Nanobody design against protein E6 of human papillomavirus type 41

The target was protein E6 from human papillomavirus type 41: MASTSGVGSVGPASCCETQKPHTIRELCLAQQITYPCIQLCCHYCYKILSVLDIYAFDQSCLYLSWGEGGPTGICSQCTRVLARLEFTARHEVSCAASRLPHFIGQSLSDLEVRCVRCLALLQSVEKDYILREDLSVHRIGGIWRGTCVRCMVGLY

The starting nanobody, numbered sequentially rather than by an antibody scheme, was: QLQLVESGGGLVQAGGSMRLSCAASRNIDTLPVGWHRQAPGKQRELVAKIFLGNTKYADSVKGRFTISRDNTKNTVYLQMNSLKVEDTAVYYCAAKAFTEPSPYWGQGTQVTVSS

This is the structural model for those sequences.
């Protein structure tokens, strides 16, 4: 007649606290707002992100910053400014992509690498292109970067 | 992977001064970096934050604490002057990159202010 329950205490009390959203899409879901119809400020310039900024933020795999006043993102223009400041201040070495294994023992195809100009996470097809054409990669503040396809085109 | 290591903590008499250092394993020049503290039995609170030369301070430390950075050493400092017993806490350094979902935290350094 005694009942035993080994899982009676694992309900909501044992779940992790709801984490703050990391992406704008997650934020919209949490606030029941239709993506991308949210007003969100840039952490750097304080302007409200445009619809294009909102899409670019999430497509680049960038993440929200949470502070006392709530979440902020970063607009595309400020992303490029920060990337340029980082390059100017902390550039260490540039080399052809084929030389990367000599520095770190890994090929570009094995790394998560962001764009040196816009911080977008490089897709595998972009890393493949960089390797095929033996384009430059850069070490900036201890982190390796490449150039994404969009930024390559914009350089002409 | 960013690693943060705090140092410079210890015992100091009330009214004294102490300087904390937060050494980063790589470039943090373009990251918001903050000092936080947690006294026994209290919640962790922001003490000071620096981002591209802009600083912010908690009201309880304004005018007494100064946050600064040395870009050549990947280090952020907290200069604490006119220390009070209520400043006793473990002090933590934190940095947030927009390329990472969560902030990086140091392990903390104890500051004890005796009367």
């Amino acid at each position: 007649m005694a009942s035993t329950s080994g899982v009676g205490s694992v309900g909501p009390a044992s779940c992790c606290e709801t984490q703050k959203p990391h992406t704008i899409r997650e934020l919209c879901l949490a606030q029941q707002i239709t993506y991308p119809c949210i007003q969100l400020c840039c952490h750097y310039c304080y302007k409200i992100l445009s619809v294009l900024d909102i899409y670019a933020f999430d497509q680049s795999c960038l993440y929200l910053s949470w502070g006392e006043g709530g979440p902020t993102g970063i607009c595309s223009q400020c992303t490029r400014v920060l990337a340029r400041l980082e390059f100017t201040a902390r550039h260490e070495v540039s080399c052809a992509a084929s030389r990367l294994p000599h520095f770190i023992g890994q090929s570009l195809s094995d790394l998560e690498v962001r764009c040196v100009r816009c911080l977008a996470l490089l897709q595998s097809v972009e890393k493949d292109y960089i390797l095929r054409e033996d384009l430059s990669v850069h070490r900036i503040g201890g982190i390796w970067r490449g150039t994404c396809v969009r930024c390559m085109v914009g350089l002409y | 992977q960013l690693q943060l290591v705090e140092s410079g903590g210890g015992l100091v008499q009330a009214g004294g001064s102490m300087r904390l250092s937060c050494a980063a394993s790589r470039n943090i020049d373009t990251l918001p970096v903050g000092w936080h503290r947690q006294a026994p039995g209290k919640q962790r609170e922001l003490v000071a934050k620096i981002f591209l030369g802009n600083t912010k301070y908690a009201d309880s430390v304004k005018g007494r604490f100064t946050i600064s950075r040395d870009n050549t050493k990947n280090t952020v400092y907290l200069q604490m002057n006119s220390l009070k017993v209520e400043d006793t806490a473990v002090y933590y350094c934190a940095a947030k990159a927009f390329t990472e979902p969560s902030p990086y935290w140091g392990q903390g350094t104890q500051v004890t202010v005796s009367s």

All structures and binding outcomes here were predicted, not measured.

L52→I, in the binder's CDR2, left the predicted hold on the target about as it was. Leucine had grazed target L82, and isoleucine grazed target L85 instead, exchanging one marginal hydrophobic contact for another. The binder's framework gained contacts near the target's N-terminus, while binder D29 lost its salt bridge to target R90. The starting design remained the running best.

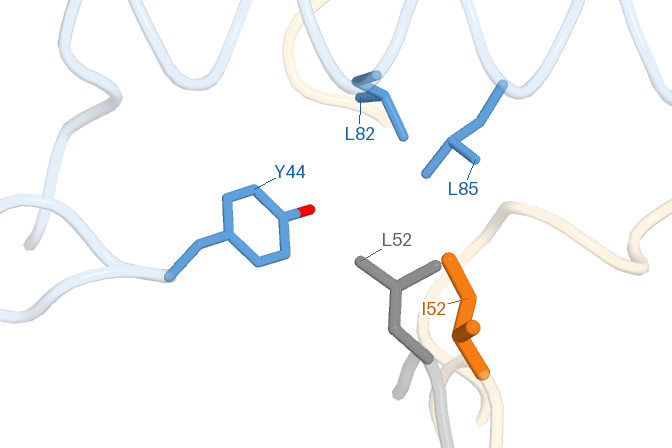
L52→I beside target Y44, L82 and L85, with the old side chain in gray, the new one in orange and target residues in blue. Dashes in these pictures mark polar contacts in a single prediction; a bond that most other predictions lack is treated as absent in the text.

Introducing R26→K + F98→Y + P101→Q + S102→L was predicted to lower binding. In CDR3, F98 had lain against target H43, F57, S65, G73 and I74. Tyrosine hydrogen-bonded to H43 and reached target L82, but gave up F57, S65 and G73. In CDR1, K26 lost the arginine's contact with target I143. Binder Q101 kept the proline's partners, and L102 met target G6 and V7. The whole binder shifted, so the loss could not be assigned to any one change.

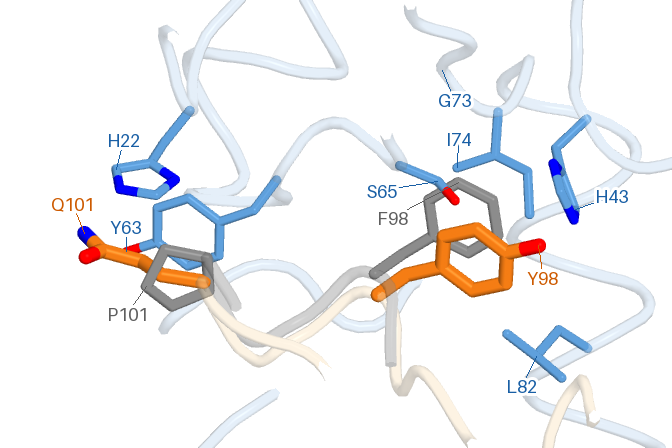
F98→Y and P101→Q among target H22, H43, Y63, S65, G73, I74 and L82.

For the mutant carrying P101→F, the modelled association was disfavored relative to the running best. This CDR3 proline had rested against target H22 and Y63, with a backbone hydrogen bond to H22. With phenylalanine, the binder could not be placed reliably. The aromatic ring may have been too large for the site, or the loop may have needed proline's rigidity.

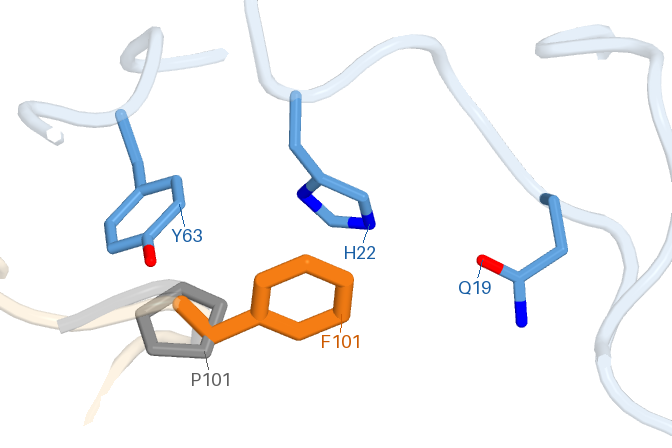
P101→F near target Q19, H22 and Y63.

L31→Y + L52→V + K56→N + S102→D left the predicted hold looser than that of the running best. Binder position 31 had no steady contact before or after. In CDR2, V52 skimmed target L82 and L85 and N56 skimmed target Y46, while D102 in CDR3 stayed at the fringe of target H22. These faint contacts did not explain the loss.

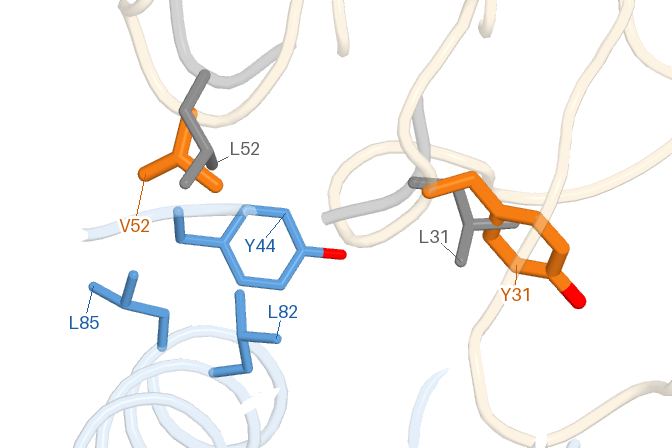
L52→V and L31→Y with target Y44, L82 and L85.

Introducing P32→L + F51→N + K96→Y + T99→Y lowered computed binding. Binder P32 had made no steady contact, but F51 had met target Y44, K96 target S65, and T99 target R114. The mutant had no dependable binding geometry. Removing an aromatic contact from CDR2 while adding bulky rings to CDR3 may have disturbed both loops.

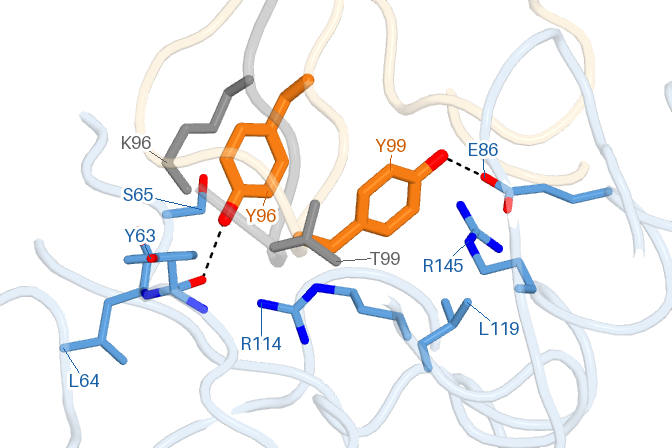
T99→Y and K96→Y with target residues including Y63, S65, R114 and L119.

With T99→A alone, the predicted association was strongly disfavored relative to the running best. The threonine had sat against target R114, and with alanine no convincing complex emerged. Alanine lacks threonine's hydroxyl and branched shape, so one or both probably mattered for that contact or for the conformation of CDR3.

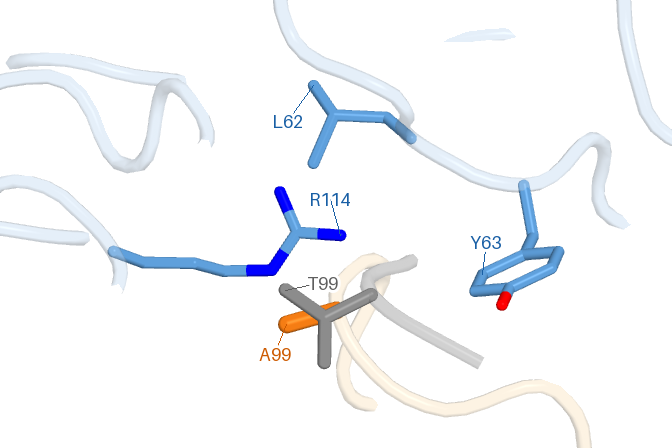
T99→A beside target L62, Y63 and R114.

D29→S + L52→I + K56→D + A97→S made the modelled hold much looser. The serine at CDR1 position 29 removed the charge that had paired with target R90, whereas binder K56 and A97 had had no steady partners. L52→I had been neutral alone. The mutant's placement was too uncertain to show what caused the drop.

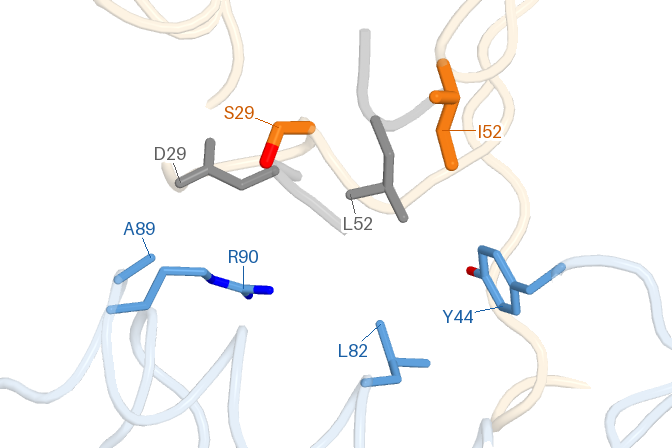
L52→I and D29→S with target Y44, L82, A89 and R90.

Introducing I28→V + D29→S + L52→I + K56→D was expected to lower binding. Binder S29 made a hydrogen bond to target R90 in place of the salt bridge, and binder T30 gained one to target E86. Binder I52 brushed target L85, while V28 and D56 had no steady partners. This mutant differed from the preceding one only in carrying I28→V instead of A97→S, and it lost less, suggesting that V28 helped, S97 hurt, or both.

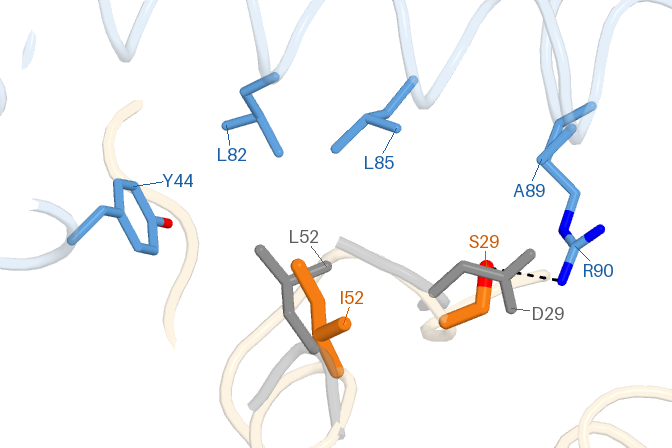
D29→S and L52→I with target Y44, L82, L85, A89 and R90.

For the binder carrying R26→Q + T30→K + K96→H + T99→Q, the computed association was strongly disfavored. The original residues had touched target I143, E86, S65 and R114, respectively, and no trustworthy arrangement replaced those contacts. The result fitted the sensitivity already seen at binder T99, although the other changes could have contributed.

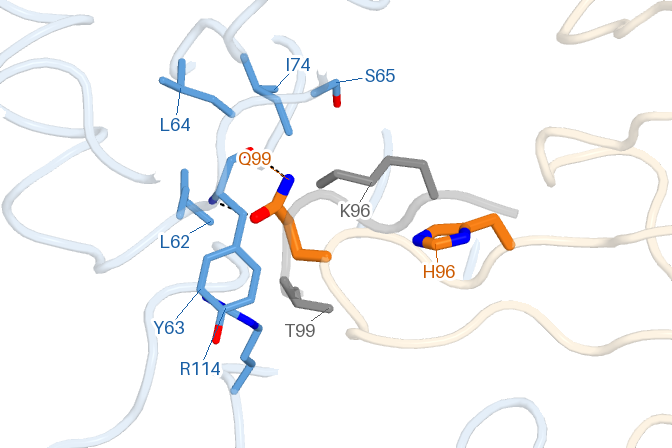
T99→Q and K96→H with target residues including Y63, L64, S65 and R114.

L52→I + N54→K + S102→D + P103→D left the predicted hold tighter. Binder I52 now packed against target L85, a suitable hydrophobic partner. Binder K54 and D102 made no steady contact, and D103 only grazed target W66. Elsewhere, binder T30 reached target L85, P32 met target H43, and framework H36 hydrogen-bonded to target E68. Since L52→I alone had been neutral, the gain probably needed the other changes, perhaps through a subtle reseating of the loops. All four were carried forward in the new running best.

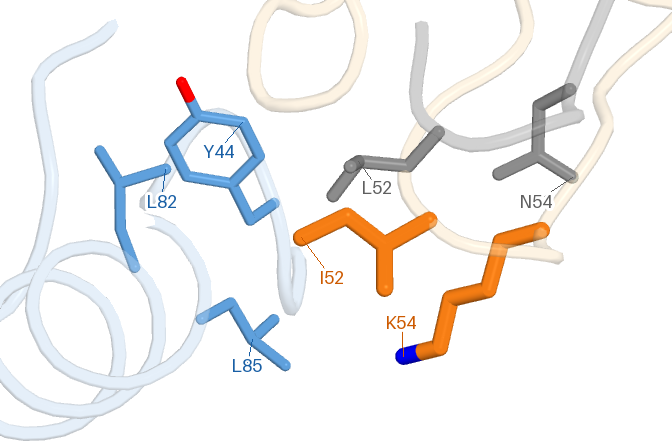
L52→I and N54→K near target Y44, L82 and L85.

Introducing P32→M + K96→N + T99→Q + P101→G sharply lowered predicted binding. In the running best, binder P32 lay against target H43 and Y44, K96 bonded to the backbone of target L64, T99 engaged target R114 and L119, and P101 rested on target H22 and Y63. The mutant could not be positioned with confidence. Replacing so much of the CDR3 contact surface, and adding a flexible glycine, plausibly unsettled the loop.

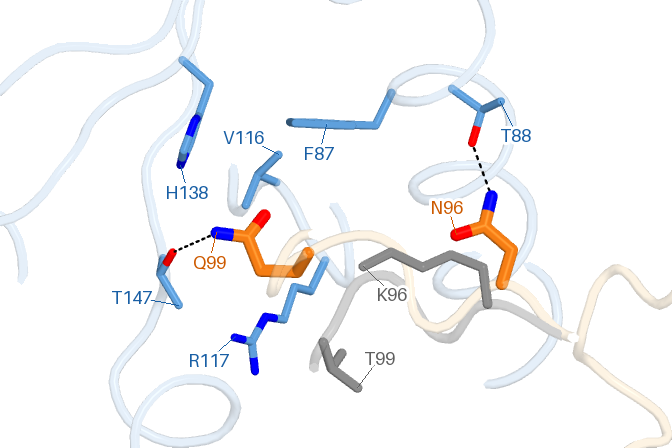
T99→Q and K96→N, with the old binder laid onto the new pose, near target F87, T88, V116, R117, H138 and T147.

For the mutant carrying A97→S, the modelled association was disfavored relative to the running best. Neither residue at this CDR3 position touched the target steadily, and the binder even gained contacts elsewhere, including a backbone hydrogen bond from its T30 to target Y44. The contacts therefore offered no explanation.

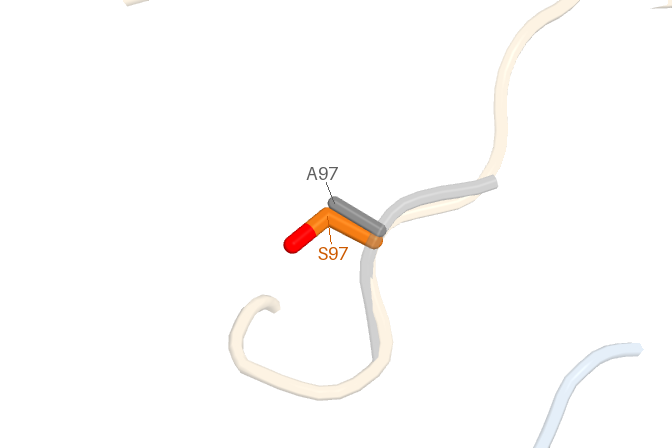
A97→S, with no target residue close enough to be drawn.

N27→D + P32→M + K96→M + E100→A loosened the computed hold. Binder D27 formed a salt bridge with target R90, but M32 kept only target H43 and lost Y44. Binder M96 lay against target H43 and S65 without the lysine's hydrogen bond to the L64 backbone, and position 100 remained peripheral. Binder T30 and I52 both left target L85, with I52 moving onto Y44 and L82. The new charge pair apparently did not make up for the losses.

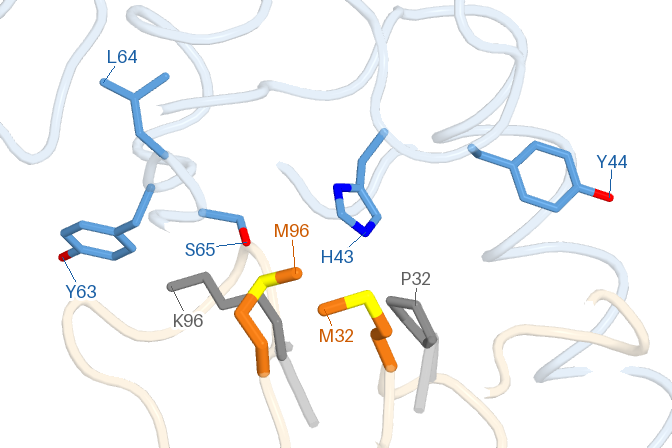
K96→M and P32→M with target H43, Y44, Y63, L64 and S65.

Introducing G53→D was predicted to raise binding greatly. The CDR2 glycine had made no steady contact, whereas aspartate hydrogen-bonded to target Y44, and a carboxylate is a good acceptor for a tyrosine hydroxyl. Nearby, binder F51 gained packing against target H43 and L82, and I52 against Y44. Binder P32 and F98 let go of Y44, and the H36 bond to target E68 disappeared, but the closer fit of CDR2 seemed to outweigh this. The mutant became the running best.

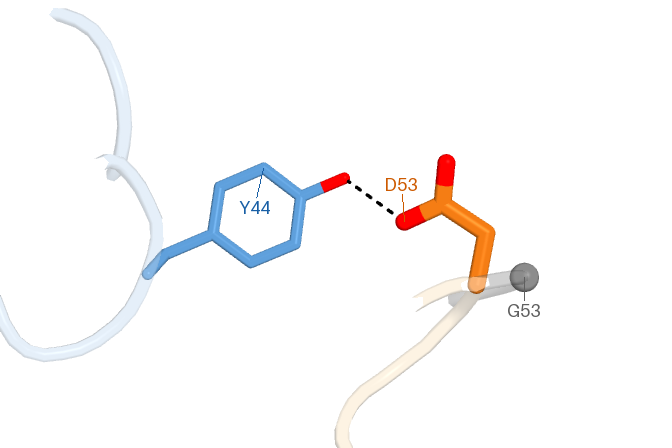
G53→D beside target Y44.

For the binder carrying F51→W, the predicted association was strongly disfavored. Tryptophan stayed against target H43 and Y44 and added a hydrogen bond to Y44, but no longer reached target L82. Binder I52 also lost L82, and binder P32 and K49 lost their contacts with H43. The larger ring probably disrupted a patch that phenylalanine fitted closely.

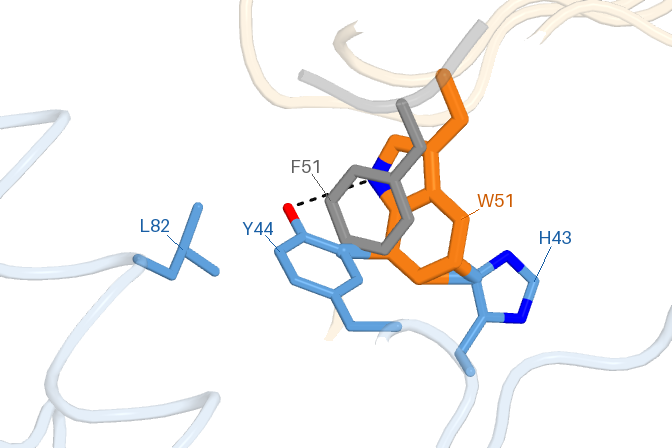
F51→W among target H43, Y44 and L82.

D29→Q + F51→Q + I52→M + P101→T left the modelled hold far looser. The changes removed the charge facing target R90, altered the CDR2 pair covering target H43, Y44, L82 and L85, and replaced the proline at target H22 and Y63. No reliable complex was obtained, so the new contacts and each change's share of the loss were unknown.

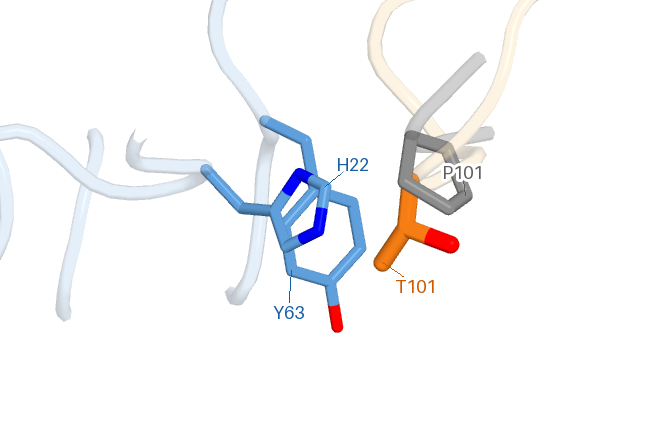
P101→T beside target H22 and Y63.

Introducing D53→L + K54→N + D102→S + D103→P greatly lowered computed binding. Leucine could not make the aspartate's hydrogen bond to target Y44 and found no steady partner. In the running best, binder K54 had come to lie along target Y44 and Y46 and bond to the Y44 backbone, while asparagine offered only a hydrogen bond to Y46. Binder positions 102 and 103 lost only faint contacts, so CDR2 was the likelier source of the drop.

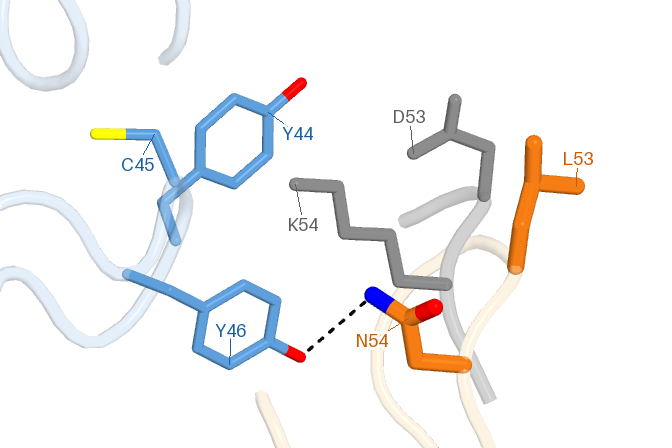
K54→N and D53→L with target Y44, C45 and Y46.

For the mutant carrying I28→V + D29→S + P32→I + A97→S, the predicted association was favored over the running best. Binder I32 kept the proline's contact with target H43, and V28 and S97 had no steady partners. Binder S29 gave up the salt bridge to target R90, and framework N71 lost its bond to the same residue. In CDR3, F98 gained target G73 and T99 gained target L119. A97→S had been harmful alone and D29→S had appeared in losing mutants, so the surrounding sequence probably mattered, and no single change could be credited. All four were kept.

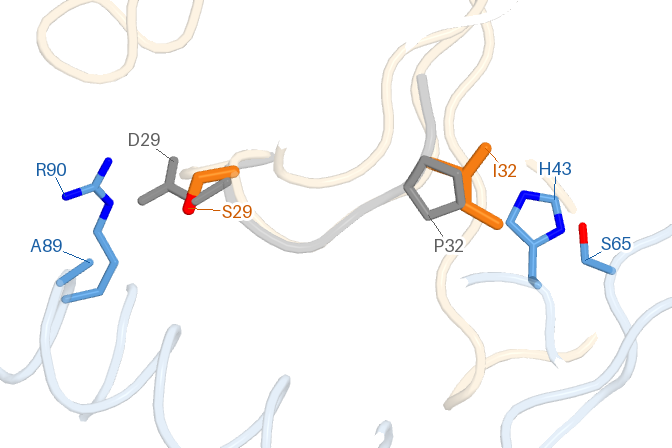
P32→I and D29→S with target H43, S65, A89 and R90.

The best design overall carried I28→V + D29→S + P32→I + L52→I + G53→D + N54→K + A97→S + S102→D + P103→D. It had a confidently modelled interface and was predicted to bind far better than the start. Its sequence was: QLQLVESGGGLVQAGGSMRLSCAASRNVSTLIVGWHRQAPGKQRELVAKIFIDKTKYADSVKGRFTISRDNTKNTVYLQMNSLKVEDTAVYYCAAKSFTEPDDYWGQGTQVTVSS

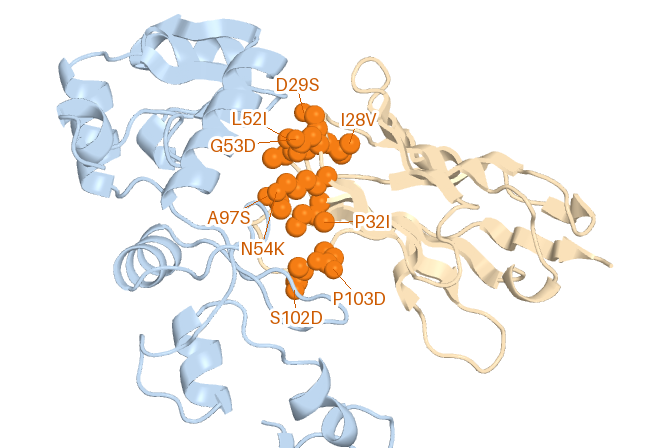
The whole final complex, with the target in pale blue, the binder in pale orange and side chains that differ from the start as orange spheres.

Against this target, the predictions favored a CDR2 fitted closely around target H43, Y44, Y46, L82 and L85. On the binder, that meant phenylalanine at 51, an aliphatic side chain such as isoleucine at 52, and aspartate at 53 to hydrogen-bond with Y44, the only change that gave a large gain on its own. Lysines at 49 and 54 added hydrogen bonds on either side, and proline or isoleucine at CDR1 position 32 covered H43.

In CDR3, the predictions favored keeping K96 at target L64 and S65, the aromatic F98 against target H43, S65, G73 and I74, the small branched T99 at target R114 and L119, and the rigid P101 at target H22 and Y63. Every mutant that altered any of these fared worse, though only 99 and 101 were tested singly. The clearest things to avoid were larger rings at binder 51 or 101, alanine at 99, and losing the acceptor at 53. A salt bridge to target R90 was dispensable in the final design, and new polar contacts did not rescue mutants that gave up established packing.